The target is a putative NADAR family protein from Monocercomonoides exilis, or possibly one domain of it.

Target sequence: MATPSSVPSTSSSISSTLSPRNVHELIERCEKGQEFSYIFFWKESEDPYGIFAQWFTSPFVVDSIRYNTAEHWMMAEKARLFNDDVSLQNILKASTPRKAKELGRGVKNFNGTVWEQKKFDIVYQGNLHKFSQHPELKALLMETKSSIIVEASPLDAIWGIKMDASNPKATNPHEWKGENVLGFAIMAVRDTFFEQLKESSKS

The starting design is a helical minibinder of 83 residues: DAADMSAEELADELARLIAAGDYEANRERFWELLLALIARTYDDDGSFASLVRRALRITRRLFGLDRRDRRRRRRRRRRRRHR

The two are predicted to dock like this:
Amino acid sequence: MATPSSVPSTSSSISSTLSPRNVHELIERCEKGQEFSYIFFWKESEDPYGIFAQWFTSPFVVDSIRYNTAEHWMMAEKARLFNDDVSLQNILKASTPRKAKELGRGVKNFNGTVWEQKKFDIVYQGNLHKFSQHPELKALLMETKSSIIVEASPLDAIWGIKMDASNPKATNPHEWKGENVLGFAIMAVRDTFFEQLKESSKS
Amino acid sequence: DAADMSAEELADELARLIAAGDYEANRERFWELLLALIARTYDDDGSFASLVRRALRITRRLFGLDRRDRRRRRRRRRRRRHR
Repeated sequence: MATPSSVPSTSSSISSTLSPRNVHELIERCEKGQEFSYIFFWKESEDPYGIFAQWFTSPFVVDSIRYNTAEHWMMAEKARLFNDDVSLQNILKASTPRKAKELGRGVKNFNGTVWEQKKFDIVYQGNLHKFSQHPELKALLMETKSSIIVEASPLDAIWGIKMDASNPKATNPHEWKGENVLGFAIMAVRDTFFEQLKESSKS
Repeated sequence: DAADMSAEELADELARLIAAGDYEANRERFWELLLALIARTYDDDGSFASLVRRALRITRRLFGLDRRDRRRRRRRRRRRRHR
């Protein structure tokens, strides 16, 4: 028995494997032997991956409303979720993502349980709009392919991993001190783009 | 239409735009070809990957110029608001 196998010269270029959706799922895949490369970002000023930061200036329009950053979107959706129209209008007028964040902290009738249930989809939808409307950003995102996108914030345990990119533990999800919710939401957006281009190429 | 093109056709057209220096004038077509090629050659680490990397370096260069302009505009707006 010595027949060499041949690899087809052409194959589907679109991955059918979805990215992990959370830290638990990522750890499970690592324990099953899957190996990943890691891409770190934190501040919007970083090159090239500062584009993943919520504070990166990336104006997009949804239902005739302009959002200067994904942070403006997230805070506006928070205000909508809790029916705080005053905060909503002030957030939409905010000249900086810092101000938008501050206003989002003051949203009335805030319910943390409801927010926790909705925050992933809210951030996913905002980033979907952002990257869809900026093809240069979309190309950079899609080139990351199956890499794990990580917010390496030393300060944030929800959206990031509460350690910076220089920490040797940052490439080991078992050691993360945060949920990396932003990283997983951006990877979900990437999955959507690959799926959309797979569907269009079948026409 | 990029949706109807093979990976080889996409790469040939993209390479022609790069070689001619026409990508800035034809930004929409450049992005369309690049996005389609990335999707079609997901597992490729050969010549398609090399072309994609070249096109992404061009993308970052164009993006870097845009970031400098946005930073300058923000600085000018802040100064005007403080007058």

The site centers on a target helix running from P135 to E143. Around it lie a loop carrying K145, another helix carrying F194 and L197, and loop residues D47, P48 and F56. The binder meets this surface mainly with helices 2 and 3.

Every structure here is predicted, and every binding outcome is computed from those structures rather than measured. Each round edits the reference, meaning the best binder so far.

## Round 1: A39Y + D43N

Binder A39, in helix 2, rests against target F194 and L197, while loop residue D43 has no regular partner. The pair of edits ranks about level with the start. Y39 additionally reaches target I14 and K198, but binder I38 loses target A139, so gains and losses may cancel.

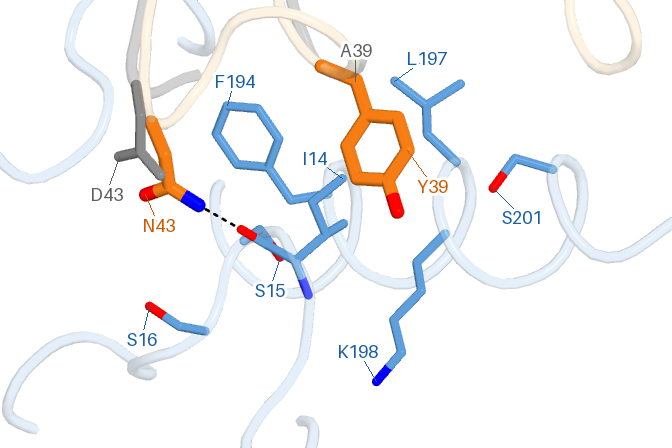
A39Y + D43N near target I14, F194 and L197, with old side chains gray, new ones orange and target residues blue. Only one of the repeated predictions is pictured each time, with dashes for its possible hydrogen bonds; the text counts only contacts that most of the models share.

## Round 2: W31L + R67L

W31 in binder helix 2 touches target P135 and E136, and R67 in helix 4 touches target F56. The variant ranks far better and becomes the reference.

The binder settles into a new position. L31 keeps the tryptophan's partners, L67 meets target E46 and D47, and binder L65 gains target L137. A smaller residue at 31 may let the helices seat more comfortably, though neither edit is tested alone.

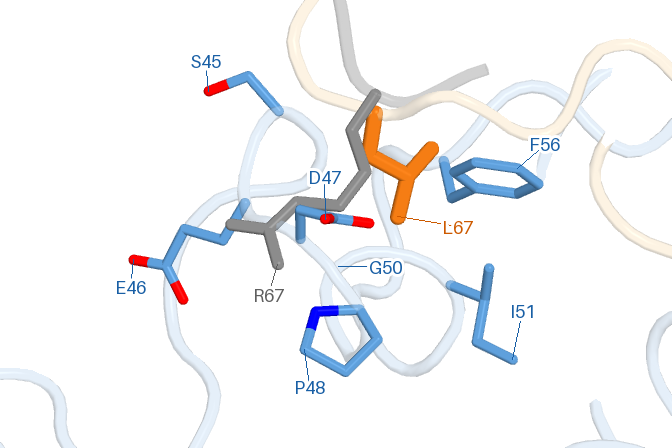
R67L near target E46, D47 and F56, with the old binder overlaid on the new pose.

## Round 3: R73L + R83K

Neither R73 in binder helix 4 nor the terminal R83 holds on to the target. The predicted effect is neutral. Their replacements also stay free, which probably explains the indifference.

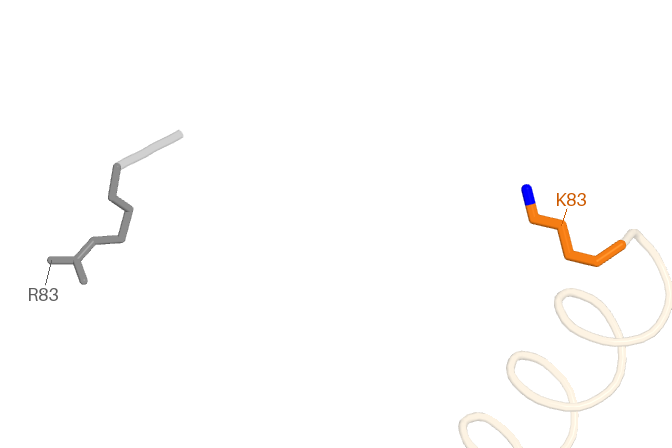
R83K in overlay, with no target residue close enough to draw.

## Round 4: D4S + L65E + R79K

Binder L65, in the loop after helix 3, lies against target E136 and L137. Binder D4 only grazes target S203, and R79 is free. This combination is predicted to bind far worse.

The binder moves, and none of the new residues keeps a lasting contact. L65E is the likeliest cause, since it removes a hydrophobic partner for target L137 and brings a negative charge toward E136.

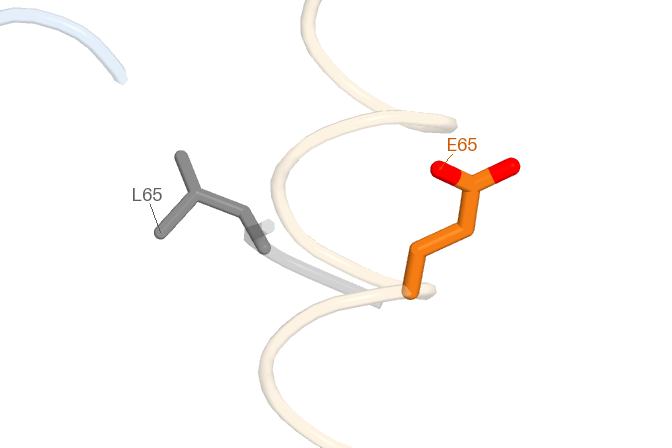
L65E in overlay, with no target residue in drawing range.

## Round 5: R72E + R83S

Both arginines belong to the binder's C-terminal stretch and lack stable target partners. The ranking hardly moves. E72 and S83 are just as unengaged, suggesting that these positive charges contribute little.

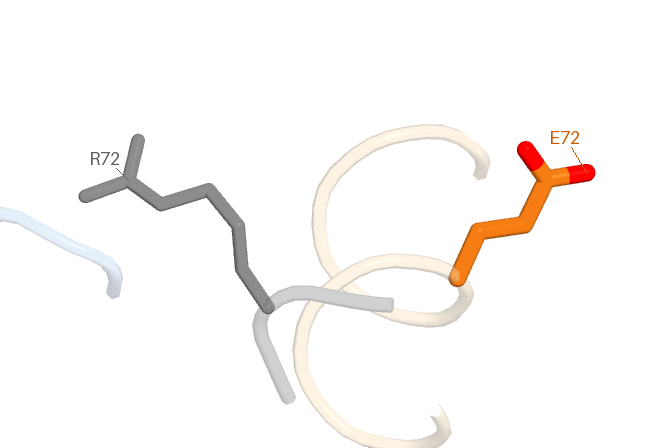
R72E in overlay, with no target residue nearby.

## Round 6: A39F + Y42R + T59G

Binder A39 touches target F194 and L197, loop residue Y42 lies against target K145 and F194, and T59 in helix 3 meets target E136. Together the edits are predicted to be severely damaging.

F39 adds target K198, but R42 loses K145 and G59 loses E136. Binder I38 and R60 also let go of target F194 and L140, respectively. Losing the tyrosine ring and placing flexible glycine in a helix could both loosen the fit.

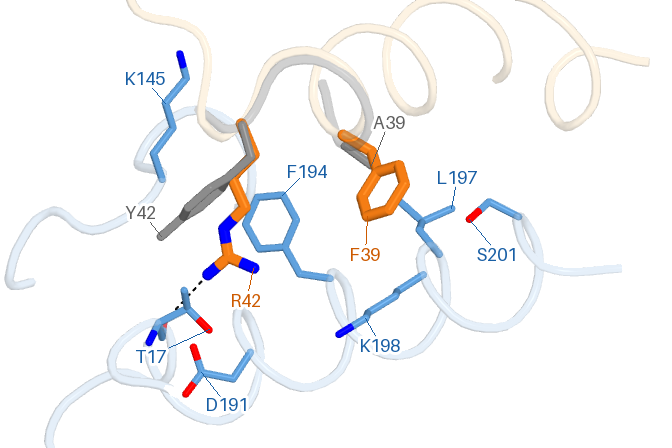
A39F + Y42R beside target K145, F194, L197 and K198.

## Round 7: F63Y + R76K

F63 in binder helix 3 leans on target E136, while R76 has no partner. The edits are predicted to be tolerated, without improving on the reference. Y63 keeps the same contact and K76 stays free, so the ring's position seems to have room for a hydroxyl.

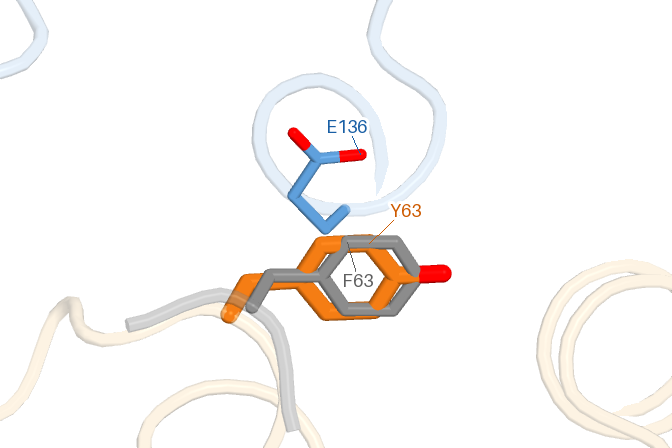
F63Y beside target E136.

## Round 8: I38V + L56F + R76Y

I38 in binder helix 2 spans target A139, M142, E143 and F194. L56 in helix 3 covers target A139, L140 and E143, and R76 is free. The variant underperforms badly in silico.

V38 retains only M142 and F194, F56 keeps the leucine's partners, and Y76 stays unengaged. The binder repositions, gaining a salt bridge from its D45 to target K145 but losing one from its R60 to target D47. Shrinking one central side chain while enlarging another plausibly upsets the fit.

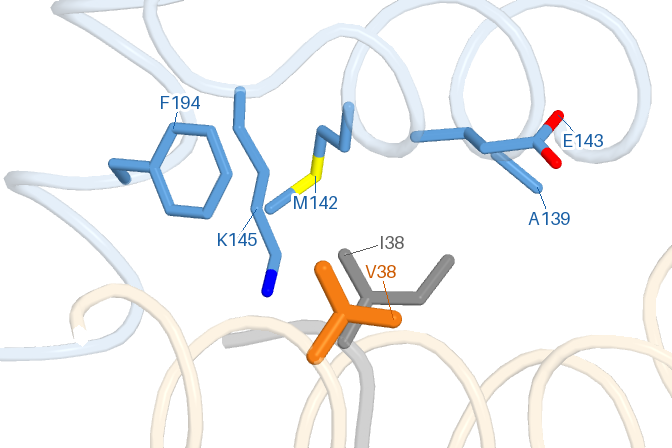
I38V among target A139, M142, E143 and F194.

## Round 9: L56F + L65Q + R72W

Both binder leucines touch the central target helix, L56 at A139, L140 and E143, and L65 at E136 and L137. R72 lies outside the interface. The result ranks far worse.

In an altered pose, F56 loses target E143, Q65 merely brushes the surface, and W72 finds no partner. Binder L34 and I38 both leave target A139. The bulky ring, the polar glutamine or both may be responsible.

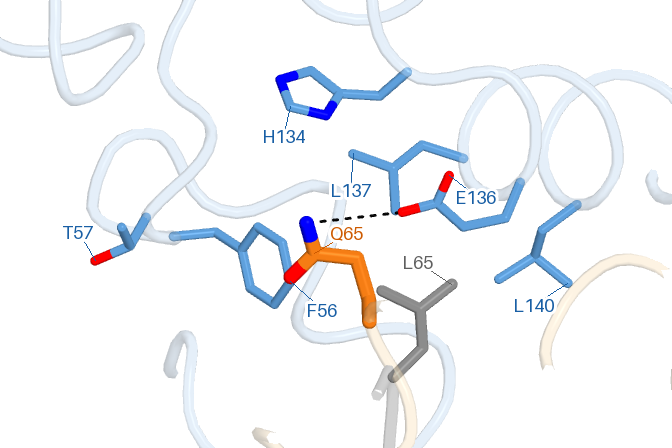
L65Q near target F56, H134, E136 and L137.

## Round 10: L34Y + L67V + R80Y

L34 in binder helix 2 sits against target A139, L67 touches target E46 and D47, and R80 is free. The predicted effect is strongly negative.

Y34 gains a hydrogen bond to target E143, V67 keeps only D47, and Y80 stays free. Meanwhile binder L56 loses target A139, and binder R60 loses its salt bridge. Tyrosine may crowd the patch around A139, at a cost that a hydrogen bond cannot repay.

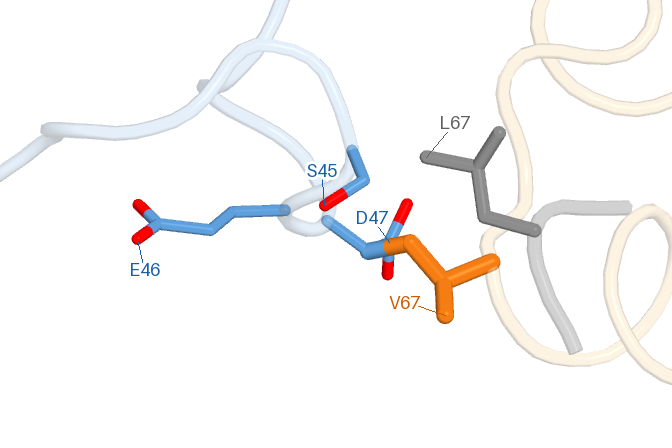
L67V in overlay near target S45, E46 and D47.

## Round 11: A39R + V52T + L67V

Binder A39 faces target F194 and L197, V52 in helix 3 skims target E143, and L67 meets target E46 and D47. Predicted binding is far worse.

The binder shifts, with T52 still skimming E143 and V67 touching target S45 and D47. R39 trades F194 for M142 and comes close to target K138. Repulsion between those positive side chains is a plausible cause.

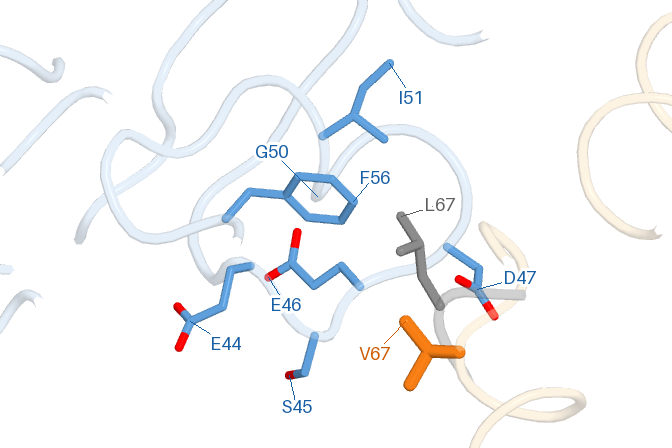
L67V beside target S45, E46 and D47.

## Round 12: I38V + L56M + R80I

Binder I38 and L56 share target A139 and E143 among their partners, while R80 has none. This variant ranks far below the reference. Its placement on the target is too uncertain for contacts to explain the result, though altering both central side chains is the natural suspect.

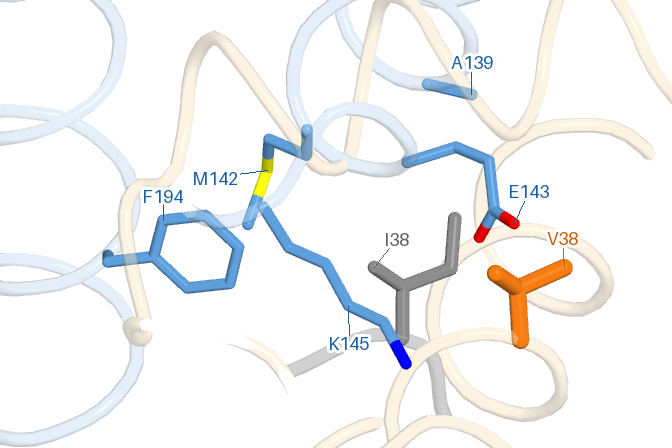
I38V laid onto the earlier pose, near target A139, M142, E143 and F194.

## Round 13: I38V + L67I

Binder I38 links the central target helix to F194, and L67 touches the target's E46 and D47. The pair is predicted to be highly damaging.

V38 holds only target M142, and I67 has no lasting contact. Valine is just one carbon shorter than isoleucine, yet all three variants carrying it so far fall sharply. That suggests reach matters at 38, although I38V never appears alone.

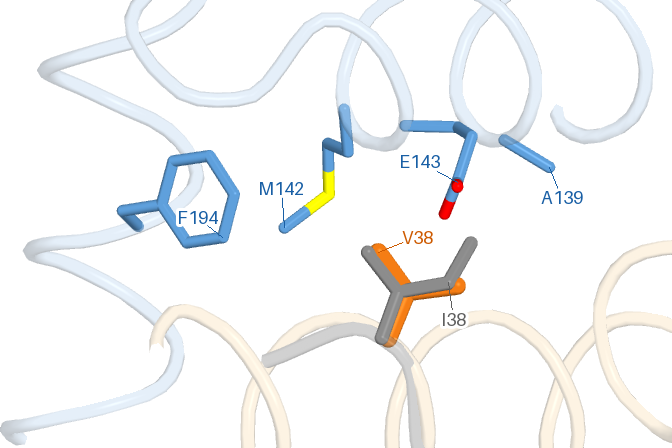
I38V facing target A139, M142, E143 and F194.

## Round 14: A3Q + L67V + R80D

Near the binder's N terminus, A3 touches target S200. Binder L67 meets target E46 and D47, and R80 is free. The variant performs about as well as the reference in silico.

Q3 only grazes target S200 and S201, while V67 and D80 lack partners. The contacts at 67 therefore look dispensable, which points toward the accompanying edits in rounds 10, 11 and 13.

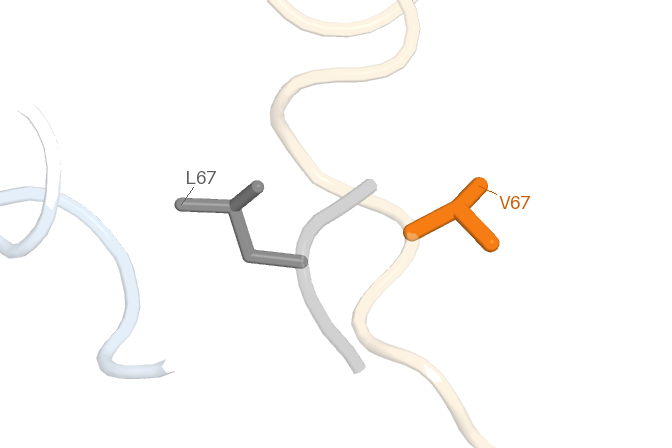
L67V in overlay, with no target residue near enough to show.

## Round 15: L35I + D43E + R71E

L35 in binder helix 2 touches target K138 and A139, while binder D43 and R71 have no regular partners. This design ranks better and becomes the reference.

I35 keeps both contacts and adds target P135 and M142, whereas E43 and E71 remain free. Isoleucine branches closer to the backbone and may fit this helix more snugly, though a contribution from the other edits cannot be excluded.

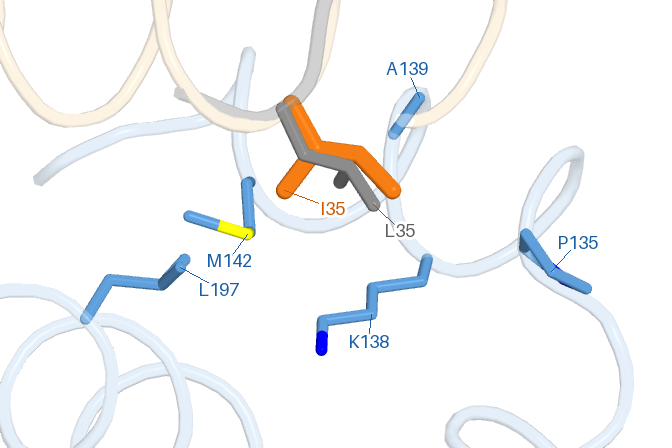
L35I against target P135, K138, A139 and M142.

## Round 16: R16A + R74E + R78H

R16 in binder helix 1 and R74 and R78 in helix 4 all lie outside the interface. The ranking is essentially unchanged, so the reference stays. The replacements find no partners, and a new backbone hydrogen bond from binder L67 to target D47 brings no evident benefit.

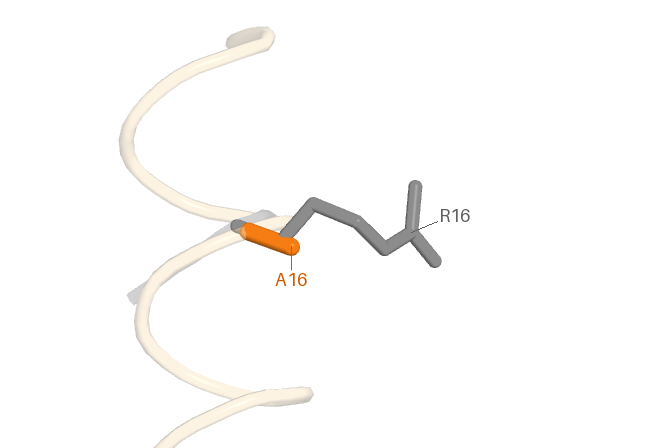
R16A, with no target residue close enough to draw.

## Round 17: S47N + T59G + R74E

Of these binder residues, only T59 engages the target, at E136. S47 sits in a loop and R74 in helix 4. The variant underperforms the reference in silico.

N47 and E74 remain free, G59 scarcely reaches E136, and the binder moves, separating its L65 from target L137. With R74E tolerated in the previous round, glycine is the likelier cause, perhaps through lost packing or a less stable helix.

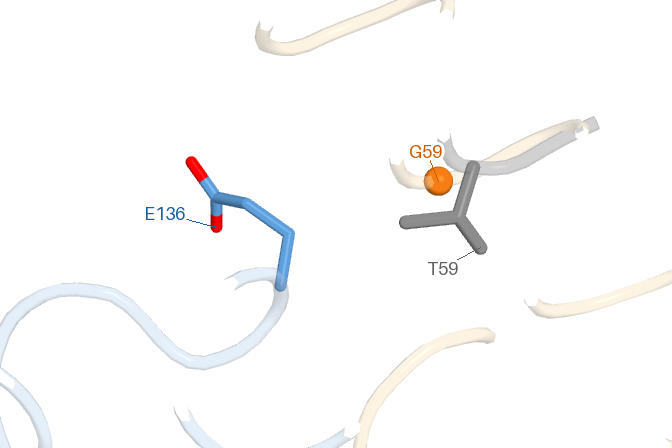
T59G beside target E136.

## What this target wants

The best design carries W31L + R67L from round 2 and L35I + D43E + R71E from round 15. It ranks far better than the start, and its interface is predicted with confidence.

Final sequence: DAADMSAEELADELARLIAAGDYEANRERFLELLIALIARTYEDDGSFASLVRRALRITRRLFGLDLRDRERRRRRRRRRRHR

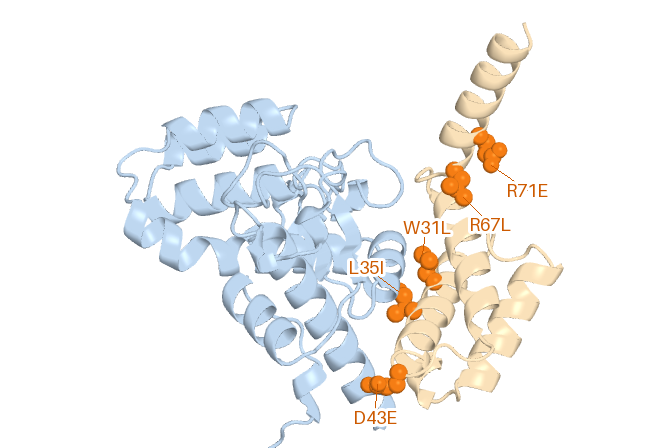
The final complex, with the target pale blue, the binder pale orange and side chains that differ from the start as orange spheres.

The predictions favor medium-sized aliphatic side chains around the target helix from P135 to E143. On the binder, that means leucine at 31, 34 and 56, isoleucine at 35 and 38, and a loop leucine at 65 to meet target L137. Binder A39 and Y42 extend the interface over target F194, and T41 makes a backbone hydrogen bond with target K145. In helix 3, T59 and an aromatic ring at 63 cover target E136, while R60 lies against target L140. Position 67 looks more forgiving, as do the tested positions farther along helix 4.

Because the edits come in groups, the cautions are inferences. The predictions argue against shortening 38, aromatic bulk at 34 or 56, a polar or charged residue at 65, and glycine at 59. Position 39 can accommodate tyrosine, but arginine there or at 42 appears only in designs predicted to bind far worse.